# Tuning a helical minibinder against DecR

The target is DecR, a DNA-binding transcriptional activator. The site combines a helical patch, where hydrophobic side chains sit beside arginines, with neighbouring strands and a loop near the C-terminus.

Target sequence: MTTDLDKTDRAILAALQNDGRMSNARLAETVGLSETPCARRLKRLESEGYIDQYRAMLSRSALGFGVVAFVYVRFAVHDRTVATRFEREVQAIPRILSCHNVSGSADYILQVVARDLDDYGTFMRDEMRSLPGVTSVESALSLREVKANGGLPLS

Starting 90-residue minibinder: GLTGEEKAANQAEWDRELAPFRKAEEPAHGPLGNFISALLKLMDEEDKGSSPEKIERASQAVDIALKPATKAYAPVQKANKKLEKAKKKM

This is the structural model for those sequences.
């Protein structure tokens, strides 16, 4: 039940969304608890599934990924077996950061990274083209990330 | 939080910081679009099993479009790095 979270629980989640490496001592101080009750709440939030995992947010530019692109995929034939294979193969491609099966004119929207445009072209020809079922592809290069993924709103 | 006047001043400063990006971005649309169009055309010709001559011609079109696209994209990327620095200061 999404309404089972109290104000302190929400503060813990918000703090951790901003700094996942925060020590228990610092987290407790931030939310106005002593360490033991804070640790107990955090353990419960983890065990109840409110926190899926902890991850570092890496700098794309510092690591040399100069290209972000959004690829819109349509199948010519909507065959569940083909779609299942497509989804399985997508999971194995690290350059594909996310893939959504969507409503509307496209069947899937993929977010892709590459080092530069030449690398992106190679990826599109070697990996995207090889995915099962893909017959219509549109591609949009990101010119500027206006808003990064900032986490979930917790009001 | 910030007052309405403080938000207005921050927005004006951001608009000044954004101007170099907008200047770089405008001329990039053509070359980047040409590269993407050429790339998608090549992939289509390959998928439908076109003649080796058609595939080679489409491949050459990608090669021709790549350099102008890369050249046009570089100032956009440079402007973005400056914006990232300005954003951190705000």
């Amino acid at each position: 039940m999404t309404t089972d979270l109290d104000k302190t629980d929400r503060a813990i989640l918000a703090a951790l969304q901003n700094d996942g490496r925060m020590s228990n001592a610092r987290l407790a101080e931030t939310v106005g608890l002593s360490e033991t009750p804070c640790a107990r709440r955090l353990k419960r939030l983890e065990s109840e599934g409110y926190i899926d995992q902890y991850r570092a947010m890496l700098s794309r530019s510092a690591l040399g990924f100069g290209v972000v692109a959004f690829v819109y995929v349509r199948f010519a034939v909507h065959d569940r077996t083909v779609a299942t294979r497509f989804e399985r193969e997508v999971q194995a491609i690290p350059r594909i950061l996310s893939c959504h099966n969507v409503s509307g004119s496209a069947d899937y929207i993929l977010q892709v990274v590459a080092r530069d445009l030449d690398d992106y072209g190679t990826f599109m020809r070697d990996e995207m083209r090889s995915l099962p079922g893909v017959t219509s592809v549109e591609s949009a290069l990101s010119l500027r990330e206006v808003k990064a993924n900032g986490g979930l709103p917790l009001s | 939080g910030l007052t309405g006047e403080e938000k207005a001043a921050n927005q004006a400063e951001w608009d000044r910081e954004l101007a170099p990006f907008r200047k770089a971005e405008e001329p990039a649309h053509g070359p980047l679009g040409n590269f993407i169009s050429a790339l998608l055309k090549l992939m289509d010709e390959e998928d439908k099993g076109s003649s080796p001559e058609k595939i080679e011609r489409a491949s050459q079109a990608v090669d021709i479009a790549l350099k102008p696209a890369t050249k046009a994209y570089a100032p956009v990327q440079k402007a973005n790095k400056k914006l990232e620095k300005a954003k951190k200061k705000m």

Nothing here is measured at the bench: structures and outcomes alike are computed. Each step is compared with the reference, the best design so far. Substitutions are always in the binder, and target residues are labelled as DecR's.

## Both helices and the arginine edge

Step 1 is F21L/I36L/L66F. On helix 1, F21 rests against DecR's L143 and R144, and I36 against its Y120, S139 and L141. On helix 2, L66 meets DecR's L117 and D118. The variant is inferior by the score. F66 keeps its partners, but L21 loses DecR's L143 and L36 its S139, so thinner packing may be responsible.

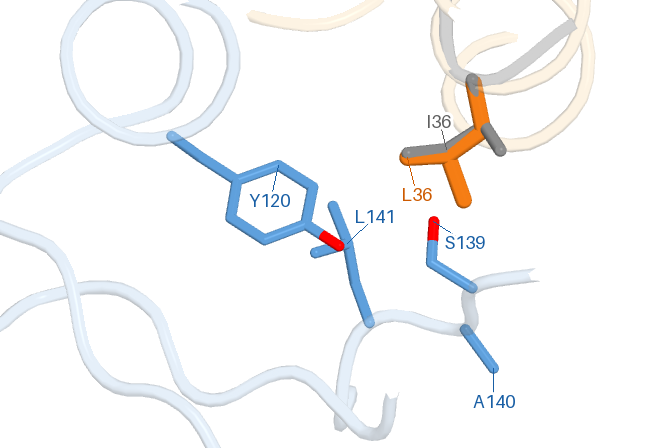
I36L beside DecR's Y120, S139 and L141, with the old side chain gray, the new one orange and target residues blue. Throughout, dashed lines are the polar contacts of just the one model drawn; some don't hold up in repeat predictions, and the text doesn't count them.

Step 2, M43Y/E46W/L66Y, changes L66 along with two helix 1 residues: M43, which touches DecR's M124, and E46, which forms salt bridges with its R125 and R129. Predicted binding is far weaker. The binder cannot be placed reliably; perhaps three aromatic rings overcrowd the interface.

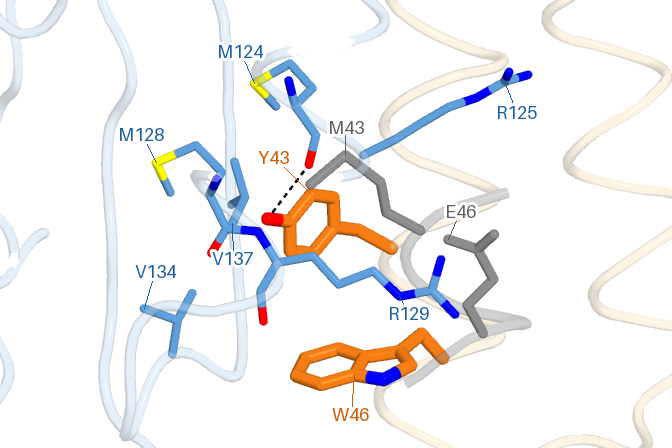
M43Y and E46W near DecR's M124, R125 and R129.

Step 3, L42D/E46Q/L66D, alters E46 and L66 together with L42, which lies against DecR's R125. The score is essentially unchanged, and the reference stays. D42 forms a salt bridge with that arginine and Q46 hydrogen-bonds to DecR's R129, while D66 sits near the like-charged D118 of DecR. Gains and losses may cancel.

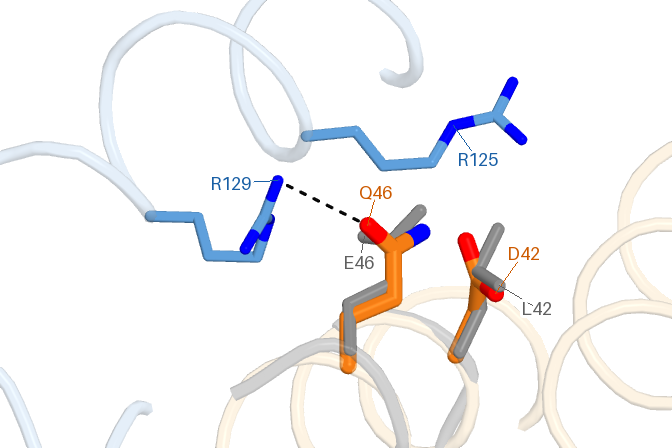
E46Q and L42D with DecR's R125 and R129.

Step 4 is E25L/N80D/L83F. N80, on helix 2, hydrogen-bonds to the backbone of DecR's L143 and leans on its R144; E25 and L83 only graze that loop. This design is predicted to bind more weakly. L25 gains packing with DecR's L143, but F83 adds little and D80 loses the hydrogen bond, a plausible cost. L32 and I36 also shed contacts.

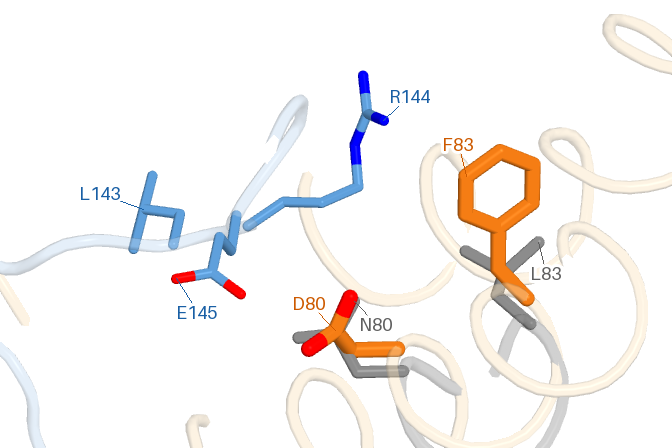
N80D and L83F beside DecR's L143, R144 and E145.

Step 5, E46L/R57E, replaces the glutamate bridging DecR's R125 and R129, plus a helix 2 arginine with no lasting target contact. It is superior by the score and becomes the reference. L46 lies against DecR's R129, and the salt bridges are gone. Leucine may suit the arginine's aliphatic stem, though R57E could also contribute.

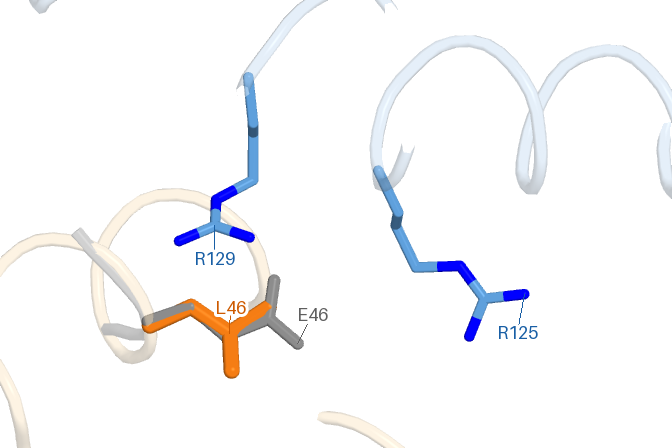
E46L next to DecR's R125 and R129.

## The hydrophobic face of helix 1

Step 6 tries F21L/L40F/L42I. F21 sits on the target loop, L40 on DecR's V137 and L42 on its R125. Predicted binding weakens. F40 additionally reaches DecR's M124, E138 and S139, and I42 keeps its partner, but L21 again lets go of DecR's L143. A broader footprint need not mean a better fit.

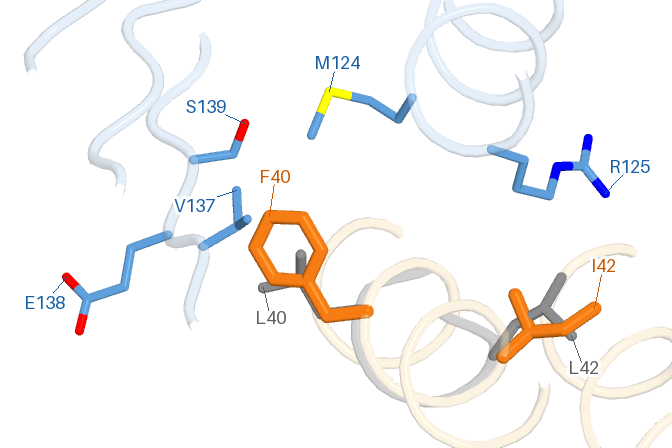
L40F and L42I with DecR's M124, R125 and V137 to S139.

In step 7, F21T/R22M/L32W, F21 changes alongside R22, which has no stable partner, and L32, which contacts DecR's L141. The result is inferior by the score. W32 adds DecR's L143, while T21 and M22 only skim its R144. Y73 switches backbone partners and Q77 loses its hydrogen bond, suggesting that the large indole may nudge helix 2.

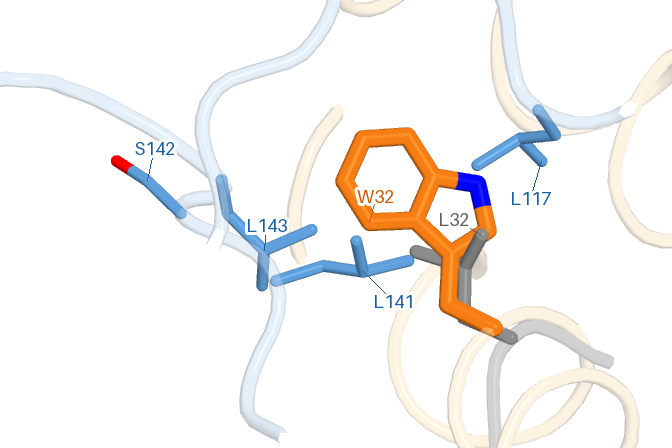
L32W among DecR's L117, L141, S142 and L143.

Step 8, L46W/N80E/L83E, replaces L46 on DecR's R129, the loop-binding N80 and the peripheral L83. It is far inferior by the score, and no dependable complex emerges. Both designs with W46 fare badly, but neither isolates it from its companions.

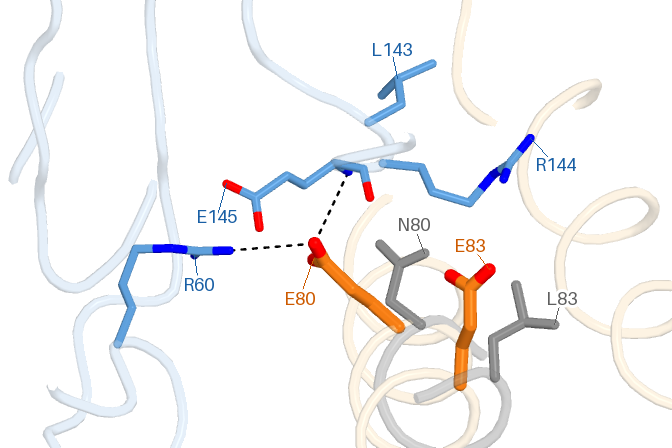
N80E and L83E near DecR's R60, L143, R144 and E145.

Step 9 is E25N/L32M/L39Y. E25 brushes DecR's L143 and L32 meets its L141, while L39 nestles among its Y120, G121, M124 and R125. Binding is predicted to be much weaker, with the binder's placement uncertain. Tyrosine may be too large to sit so close to the target helix.

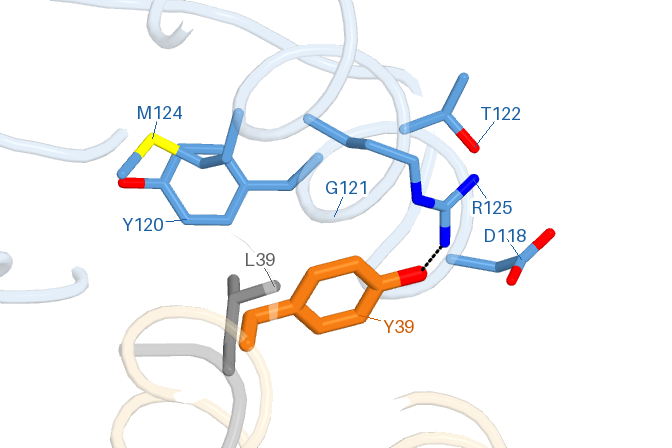
L39Y facing DecR's Y120, G121, M124 and R125.

Step 10, F35E/L46Q/V76L, alters F35 on DecR's L117, L46 on its R129 and V76 at the fringe of its L143. The reference remains superior by the score. Q46 and L76 behave much like their predecessors, whereas E35 disengages. Losing hydrophobic cover over DecR's L117 is the likeliest cost.

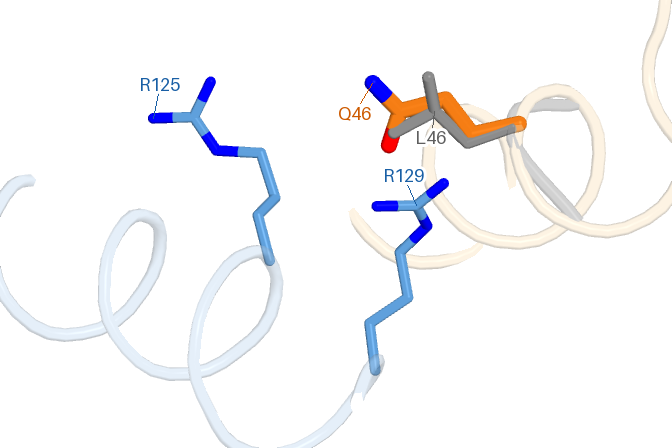
L46Q beside DecR's R125 and R129.

Step 11, L39V/N80K/K87R, revisits the nestled L39 and the hydrogen-bonding N80, adding K87, which now only grazes DecR's V146. The variant is expected to bind more weakly. V39 no longer reaches DecR's Y120 or R125, K80 lacks the backbone bond, and R87 stays marginal. Either loss could matter.

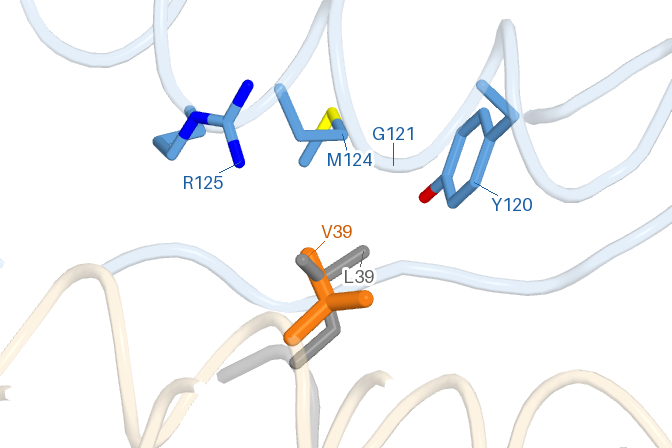
L39V opposite DecR's Y120, G121, M124 and R125.

## Helix 2 and the target loop

Step 12 is F21A/Y73F/E84D. F21 covers DecR's L143 and R144, Y73 touches its L117 and L143 and hydrogen-bonds to its S142 backbone, and E84 has no regular partner. This design is predicted to bind more tightly and is carried forward. F73 retains only DecR's L117, and A21 and D84 make glancing contacts. Meanwhile L32 reaches that same leucine and E25 forms a salt bridge with DecR's R144. That bridge also appears in the inferior F21 variants, so it cannot alone explain the gain.

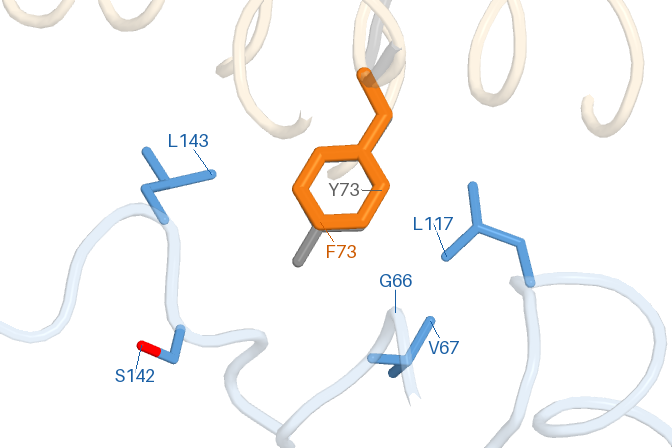
Y73F among DecR's G66, V67, L117, S142 and L143.

Step 13, F73L/N80Y, swaps the ring on DecR's L117 and the asparagine holding the loop backbone. By the score, it is inferior. L73 keeps its partner, while Y80 trades the backbone bond for one to DecR's E145, possibly a poor exchange.

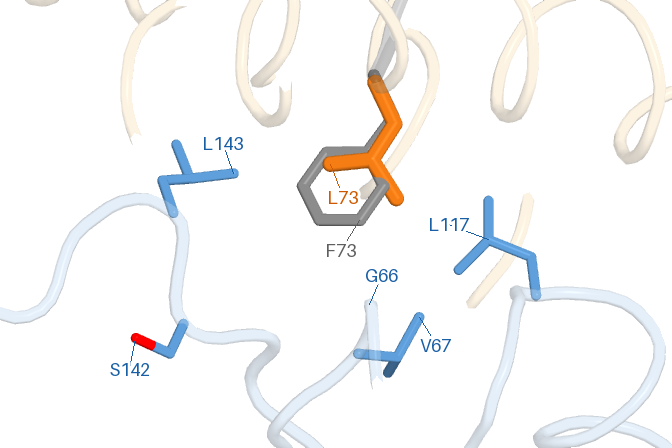
F73L with DecR's L117, S142 and L143.

Step 14, A38P/F73L/K87H, combines the same change over DecR's L117 with substitutions at A38, which lacks steady contact, and K87, now skimming DecR's E145. Modelled binding is weaker. Contacts change little and do not explain this, but proline within helix 1 could distort the binding face.

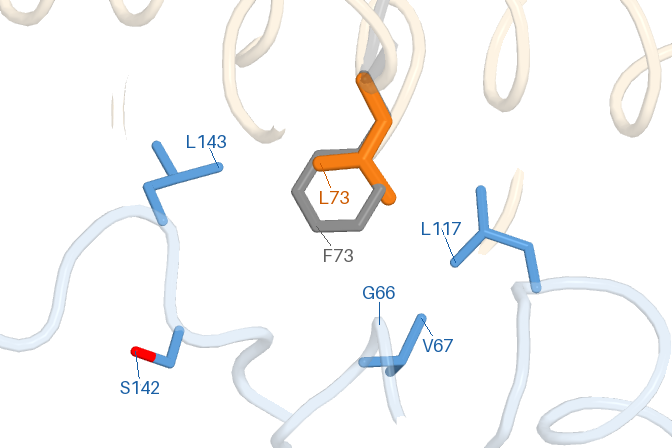
F73L near DecR's G66, V67 and L117.

## The rim and the supporting scaffold

Step 15 is L42Y/M43Q/V76D. L42 contacts DecR's R125, M43 its M124 and R129, and V76 now its L143. The design is far inferior by the score, with no trustworthy binding geometry. Putting polar groups onto hydrophobic partners may carry a heavy desolvation cost.

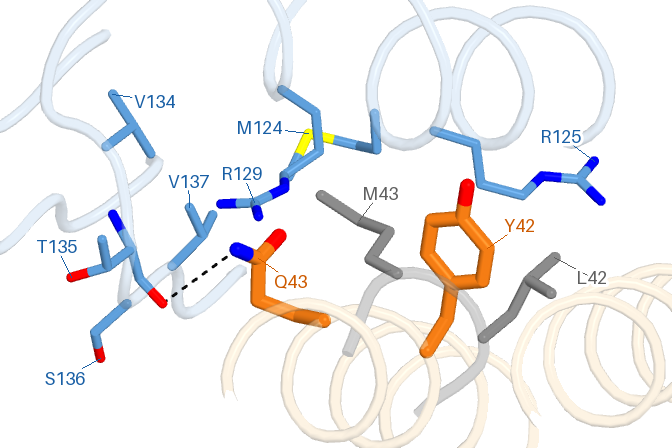
M43Q and L42Y near DecR's M124, R125, R129 and V137.

Step 16, W14F/P20G/P68A, changes three helical residues, none in sustained contact with DecR. Predicted binding is tighter, making this the new reference. The replacements also stay off the target, while L32 gains contact with DecR's L143 and V76 loses it. The contacts offer no clear explanation; removing prolines may let the helices settle better.

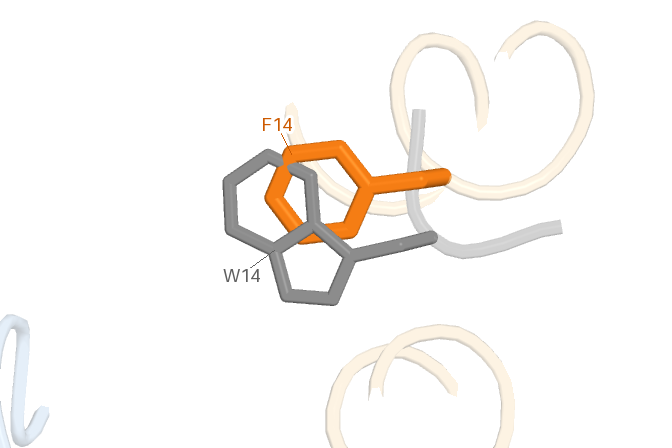
W14F, with no DecR residue close enough to be drawn.

Step 17 is H29R/D47S/F73L. H29 lies on DecR's L143, D47 forms a salt bridge with its R129, and F73 covers its L117. The score is about level, so the reference stands. R29 and L73 keep their partners, S47 loses the bridge, and M43 picks up DecR's R125. This hints that F73L is tolerated and that its companions caused the earlier declines.

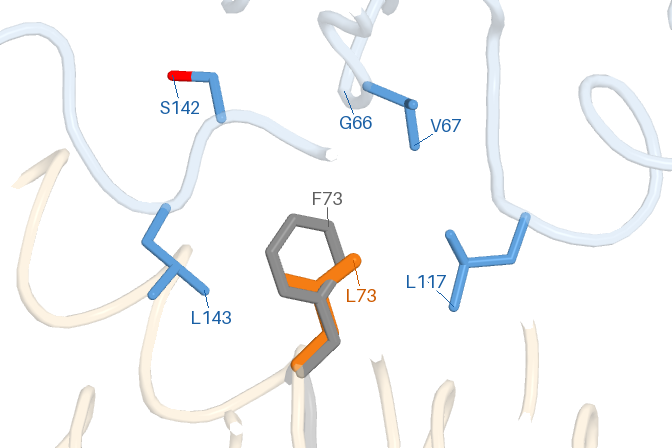
F73L beside DecR's V67, L117 and L143.

Step 18, H29R/L46E, again replaces the histidine on DecR's L143 and reverts the leucine on its R129. Predicted binding hardly moves, and neither substitution is kept. R29 preserves the packing and E46 regains both salt bridges, though L32 and M43 shift contacts. Leucine therefore shows no clear advantage at position 46 in this background.

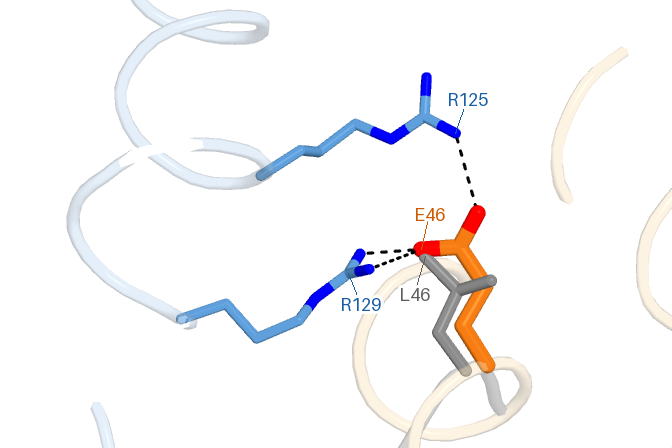
L46E with DecR's R125 and R129.

## The whole interface

The best design is the step 16 reference, carrying W14F/P20G/F21A/E46L/R57E/P68A/Y73F/E84D. It is far superior to the start by the score, and its interface is modelled with confidence.

Final sequence: GLTGEEKAANQAEFDRELAGARKAEEPAHGPLGNFISALLKLMDELDKGSSPEKIEEASQAVDIALKAATKAFAPVQKANKKLDKAKKKM

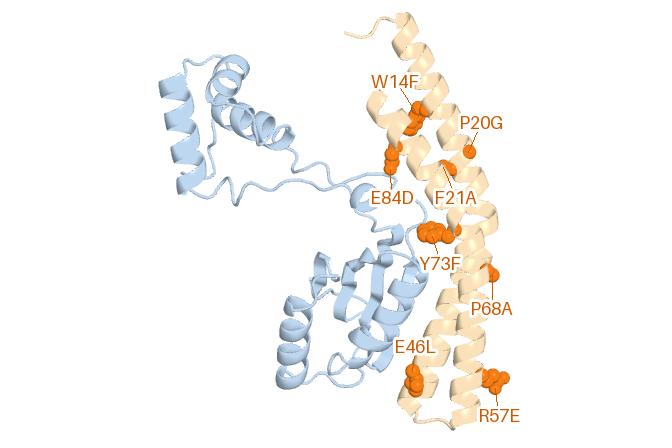
The final complex, with DecR pale blue, the binder pale orange and side chains that differ from the start as orange spheres.

The predictions favor a hydrophobic stripe along helix 1, with L32, F35, I36, L39, L40 and M43 covering DecR's L117, Y120, M124, V137 and L141. Position 39 appears to suit leucine better than valine or tyrosine. On helix 2, they favor a hydrophobic residue at 73 and the amides Q77 and N80, which hydrogen-bond to the backbone of DecR's G66 and L143. At the rim, E25 and D47 pair with DecR's R144 and R129, although the latter bridge seems dispensable and position 46 accepts leucine or glutamate.

Because substitutions come in groups, these preferences are inferences. The better-scoring designs avoid new aromatic bulk at 32, 39, 40, 42, 43 and 46, acidic residues at 35 and 76, replacement of N80, and added proline within a helix.